# Minibinder design against a DUF985 domain-containing protein

Target sequence: MASSTEPAGIADSVPAAAKALIDRLGLEGHREGGFFRRVYESDAKIEGDLTPGAYAGGPRHVMTHIFFLLTRGQVSHLHKIASDELWHFYGGDPLTVVEADPKTGSVLETTIGREVAAPFHAVPAGKWFGARAEGEWSLVGCTVAPGFDFADFVLADRATAERELGAELAAHPAIAPLVPQ

Starting minibinder: MKDEIYDEFLELFRLIKNVKDAGEAEEYLVKLYKVFDELVEIGDDDEADYNNLKIKLEYLEDEVEKLIEKEAKQ

All structures and effects on binding described here were computed, and none has been checked by experiment.

## The surface around target Phe150 and Ala151

In round 1, phenylalanine in place of Leu10 and leucine in place of Ile55 were together predicted to benefit binding. Phe10, on the binder's first helix, lay against target Ala56 and Ala151, as the leucine had. On the third helix, Ile55 had touched only target Leu155, whereas Leu55 also reached Phe150 and Phe153. Fuller coverage of this hydrophobic patch may have helped, although neither mutation was tested alone. Both entered the parent sequence, the best design so far and the basis for the next round.

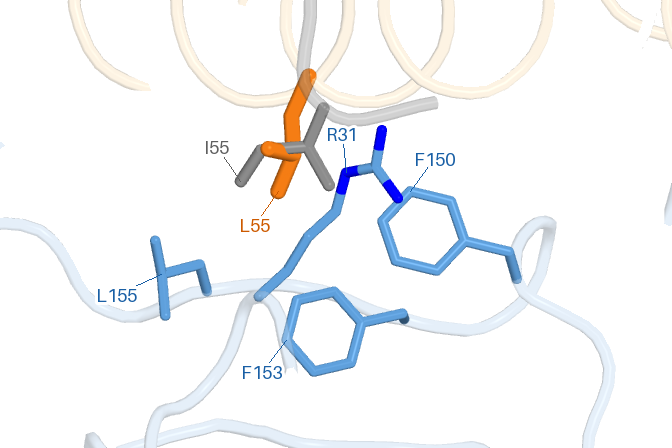
Leucine (orange) in place of binder Ile55 (gray), with target Arg31, Phe150, Phe153 and Leu155 in blue. Throughout, dashed lines are the polar contacts of just the one model drawn; the discussion ignores those that don't recur across predictions.

Round 2 looked at tyrosine in place of Lys17 and leucine in place of Tyr59, and the prediction was sharply reduced binding. In the parent, Lys17 formed a salt bridge with target Asp149, and Tyr59 rested on target Phe150. The variant could not be placed reliably on the target, so its contacts were unknown. Losing the charge pair, the aromatic ring or both could have been responsible, and neither mutation was kept.

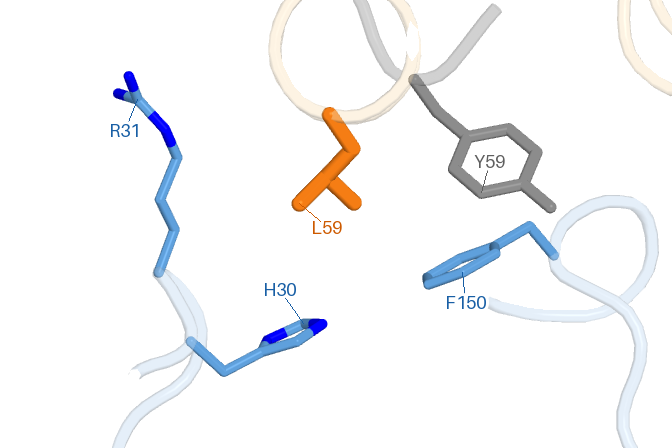
Leucine in place of binder Tyr59, with target His30, Arg31 and Phe150.

For tryptophan in place of Phe13, in round 3, predicted binding was much higher. The phenylalanine, on the first helix, had packed against target Phe150 and Ala151. Tryptophan kept both contacts, extended to Gly57 and hydrogen-bonded to Asp149, while binder Phe10 also gained contact with Gly57. The indole probably suited this spot because it offers both a broad nonpolar face and an NH group that can donate to a nearby acid. Trp13 joined the parent sequence.

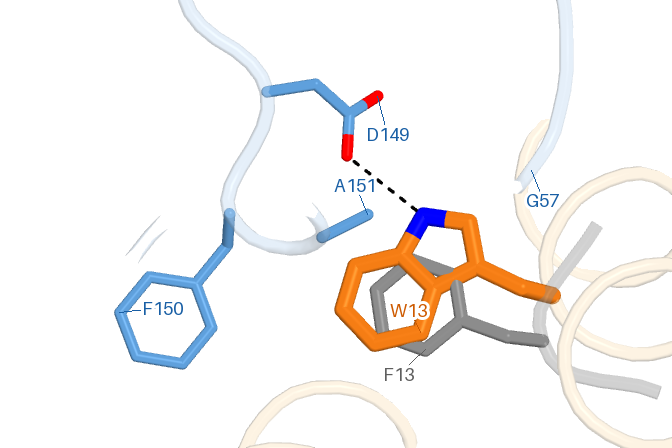
Tryptophan in place of binder Phe13, with target Gly57, Asp149, Phe150 and Ala151.

## The target's glycine loop and aromatic patch

In the round 4 model, methionine in place of Arg14 with glutamate in place of Tyr59 appeared to compromise binding severely. Arg14 had lain along target Gly57 and Gly58, but methionine reached only Gly57. Glu59 still touched target Phe150 and formed a salt bridge with Arg31, and binder Lys66 paired with target Glu28. However, binder Phe10 and Trp13 lost Gly57, and binder Glu47 lost target Ala159. The new charge pairs apparently could not make up for poorer packing, and the parent sequence stood.

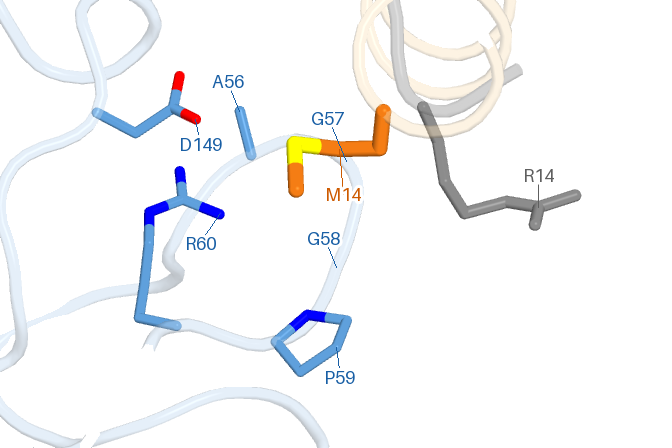
Methionine in place of binder Arg14, with target Ala56, Gly57, Gly58, Pro59, Arg60 and Asp149.

In the round 5 variant, with arginine in place of Asp49, histidine in place of Leu55 and leucine in place of Glu65, predicted recognition of the target was far poorer than in the parent sequence. All three sites lie on the third helix. Asp49 had paired with target Arg163, whereas Arg49, carrying the same charge as that partner, made no lasting contact. The more polar His55 retained target Leu155 but lost Phe150 and Phe153. Position 65 did not engage the target in either form. Either of the first two mutations could explain the decline, and all three were dropped.

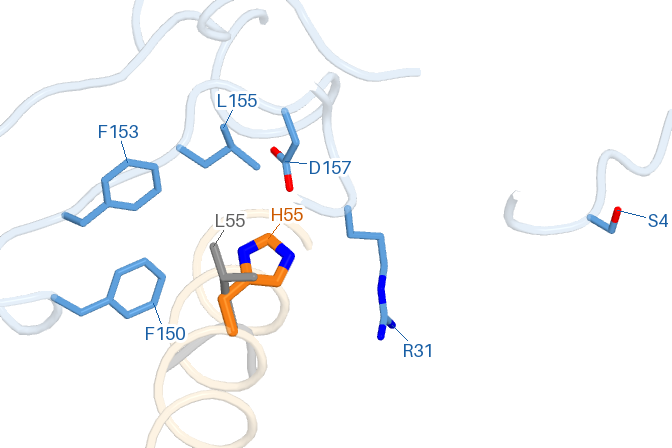
Histidine in place of binder Leu55, with target Ser4, Arg31, Phe150, Phe153, Leu155 and Asp157.

Round 6, leucine in place of Tyr59 on its own, gave a much worse predicted binder. Leucine touched target Arg31 and Phe153 in addition to the tyrosine's partner, Phe150, and binder Lys66 again paired with target Glu28. Yet binder Leu55 lost Phe150, and Glu47 lost target Ala159. The tyrosine ring may have helped seat the whole helix, something that extra local contacts did not replace. This mutation alone could account for much of the loss in round 2, and Tyr59 was retained.

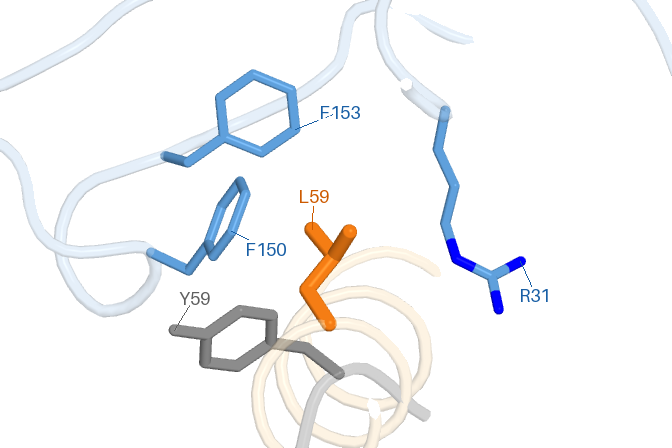
Leucine in place of binder Tyr59, with target Arg31, Phe150 and Phe153.

## Around target Asp149 and Arg31

In round 7, threonine in place of Trp13 and glutamine in place of Asp62 were predicted to be highly detrimental to binding. No dependable arrangement of the complex emerged. Threonine is probably too small to span the target surface that Trp13 covered, from Gly57 to Phe150, and neutral glutamine cannot reproduce the salt bridge between Asp62 and target Arg31. Their separate costs were unresolved, and both were discarded.

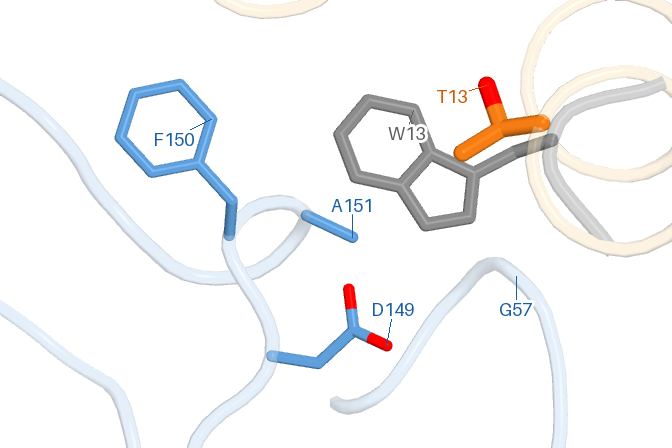
Threonine in place of binder Trp13, overlaid on the parent's pose, with target Gly57, Asp149, Phe150 and Ala151.

Round 8 examined serine in place of Glu58, which was predicted to do essentially nothing to binding. The glutamate, on the third helix, had only grazed target Arg31. Serine hydrogen-bonded to that arginine, with the backbone also taking part, but such bonds may gain little over bonding to water. The parent sequence kept Glu58.

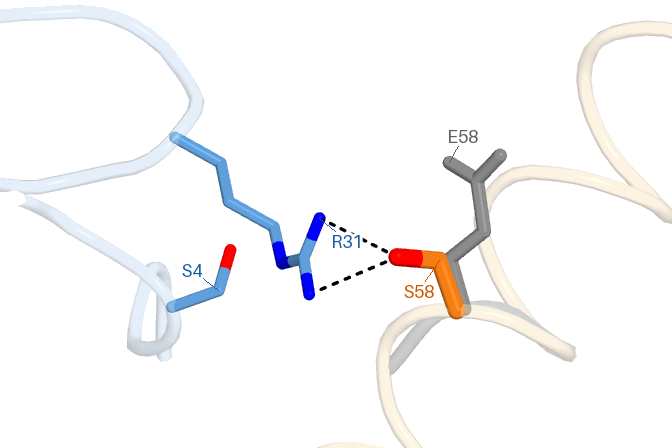
Serine in place of binder Glu58, with target Ser4 and Arg31.

## The target helix bearing Thr160 and Arg163

For round 9, with glutamate in place of both Ala48 and Asp49 and valine in place of Glu58, computed binding was much lower. Ala48 had fitted against target Ala159 and Thr160. Glu48 kept Thr160 and paired with Arg163 but lost Ala159. Glu49 gave up the aspartate's salt bridge to Arg163, and Val58 made no stable contact. Nearby, binder Asp46 lost target Arg163, Glu47 lost Ala159, and Asn52 lost its hydrogen bond to Thr160. Longer side chains may have disrupted this close-fitting corner despite having a suitable charge. None was carried forward.

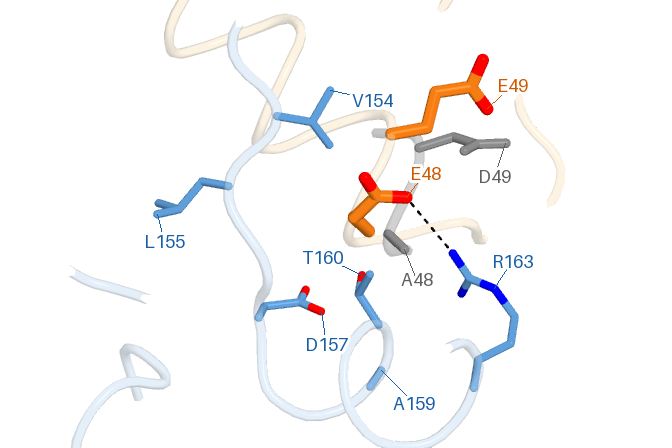
Glutamate in place of binder Ala48 and Asp49, with target Val154, Leu155, Asp157, Ala159, Thr160 and Arg163.

As modeled in round 10, glutamine in place of Met1, arginine in place of Tyr33 and glutamine in place of Asn52 appeared to boost binding. Position 1, at the binder's tip, and position 33, on its second helix, had no consistent target partners before or after. Like the asparagine, Gln52 packed against target Val154 and hydrogen-bonded to Thr160 and the Leu155 backbone. The contacts therefore did not explain the gain. All three mutations passed into the parent sequence.

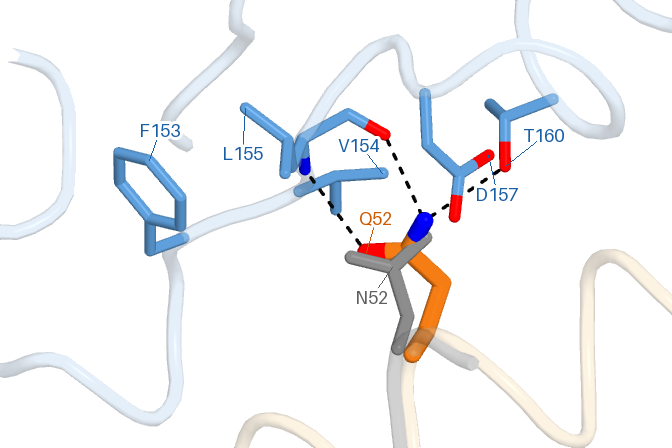
Glutamine in place of binder Asn52, with target Phe153, Val154, Leu155, Asp157 and Thr160.

## The rim near target Arg31 and Gly58

In the round 11 variant, with tyrosine in place of Glu58, predicted recognition was about equal to that of the parent sequence. The glutamate's marginal contact with target Arg31 disappeared and the ring found no steady partner, although binder Lys56 gained contact with target Phe150. Together with the serine result, this suggested that position 58 contributed little. The tyrosine was not adopted.

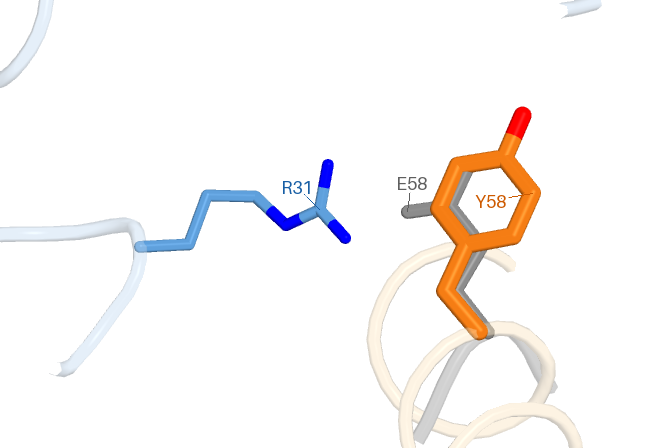
Tyrosine in place of binder Glu58, with target Arg31.

Round 12, isoleucine in place of Leu12 with alanine in place of Arg14, brought no real change in predicted binding. Neither residue at position 12 engaged the target. Ala14 kept target Gly57 and lost Gly58, and binder Lys56 again picked up target Phe150. Because methionine had lost the same glycine contact in round 4, this pointed toward Glu59 as the likelier cause of that decline. The parent sequence was unchanged.

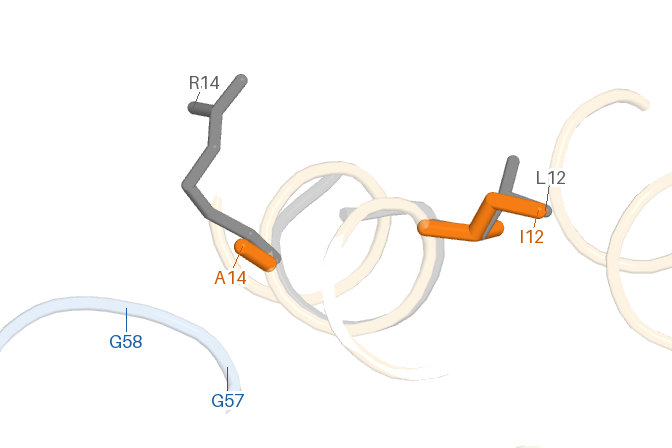
Alanine in place of binder Arg14 and isoleucine in place of Leu12, with target Gly57 and Gly58.

## The binder's first and third helices

In round 13, valine in place of Phe10, aspartate in place of Glu47 and tyrosine in place of Asp49 were expected to harm binding greatly. In the parent, Phe10 covered target Ala56, Gly57 and Ala151, Glu47 touched Ala159, and Asp49 paired with Arg163. The variant's position on the target was too uncertain to interpret. Shortening two packing side chains while removing a charge may have weakened both helices' hold, and the mutations were set aside.

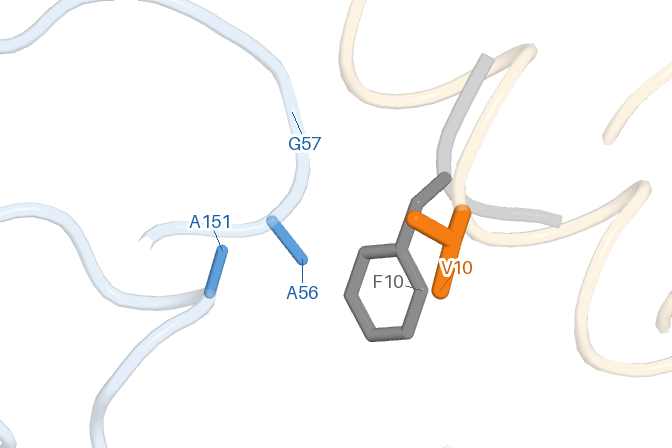
Valine in place of binder Phe10, with target Ala56, Gly57 and Ala151.

Round 14 tried aspartate in place of Glu11, with no appreciable effect predicted on binding. Neither acid made lasting contact with the target from this first-helix site, so a shorter chain of the same charge presumably mattered little. Glu11 stayed.

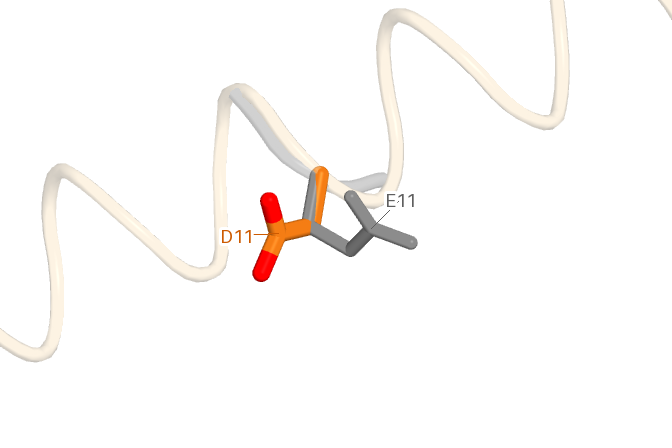
Aspartate in place of binder Glu11, with no target residue near enough to be drawn.

For round 15, with leucine in place of Arg14, arginine in place of Asp49 and phenylalanine in place of Leu55, predicted binding was far lower. The model yielded no trustworthy complex. Arg49 would have faced the like charge of target Arg163, and Phe55 might have crowded the patch of target Phe150, Phe153 and Leu155 that leucine fitted. Leu14 seemed a less likely cause, since alanine had been tolerated there. None was retained.

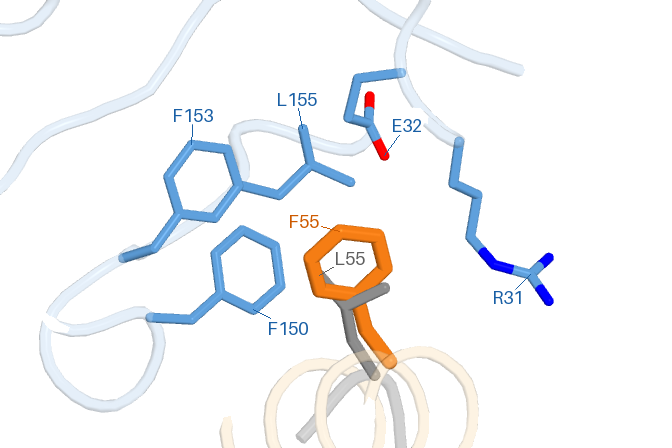
Phenylalanine in place of binder Leu55, with target Arg31, Glu32, Phe150, Phe153 and Leu155.

## The whole interface

The best design came from round 10 and carried Gln1, Phe10, Trp13, Arg33, Gln52 and Leu55. Its interface was modeled with confidence, and its predicted binding was far better than that of the starting minibinder.

Final sequence: QKDEIYDEFFELWRLIKNVKDAGEAEEYLVKLRKVFDELVEIGDDDEADYNQLKLKLEYLEDEVEKLIEKEAKQ

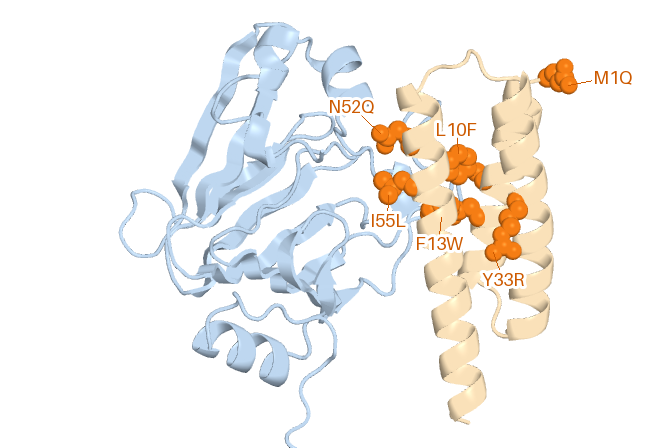
The final complex, with the target in pale blue, the binder in pale orange and side chains that differ from the start as orange spheres.

The predictions favored a hydrophobic center built around target Phe150. The clearest preferences, each supported by a single mutation, were for tryptophan at binder position 13, where it also hydrogen-bonded to target Asp149, and for tyrosine over leucine at 59. Phenylalanine at 10 and leucine at 55, favored as a pair, covered the neighboring small residues and nonpolar side chains.

Around that center, the best model used complementary charges: binder Lys17 against target Asp149, Asp62 against Arg31, and Asp46 and Asp49 against Arg163. Every variant that replaced Asp49 was predicted to bind much worse, although each carried other mutations too. A small Ala48 fitted against the target's helix, and binder Asn51, Gln52 and Lys56 hydrogen-bonded to target Asp157, Thr160 and the backbone of Phe153 and Leu155. Binder positions 11, 12, 14 and 58 tolerated some change.

On these predictions, a design should avoid shrinking the aromatic side chains, putting a polar or bulkier residue at 55, lengthening the residues at 48 and 49, or placing positive charge opposite target Arg163. Extra polar contacts at the rim brought no predicted gain when they came alone, and did not rescue variants that had lost central packing.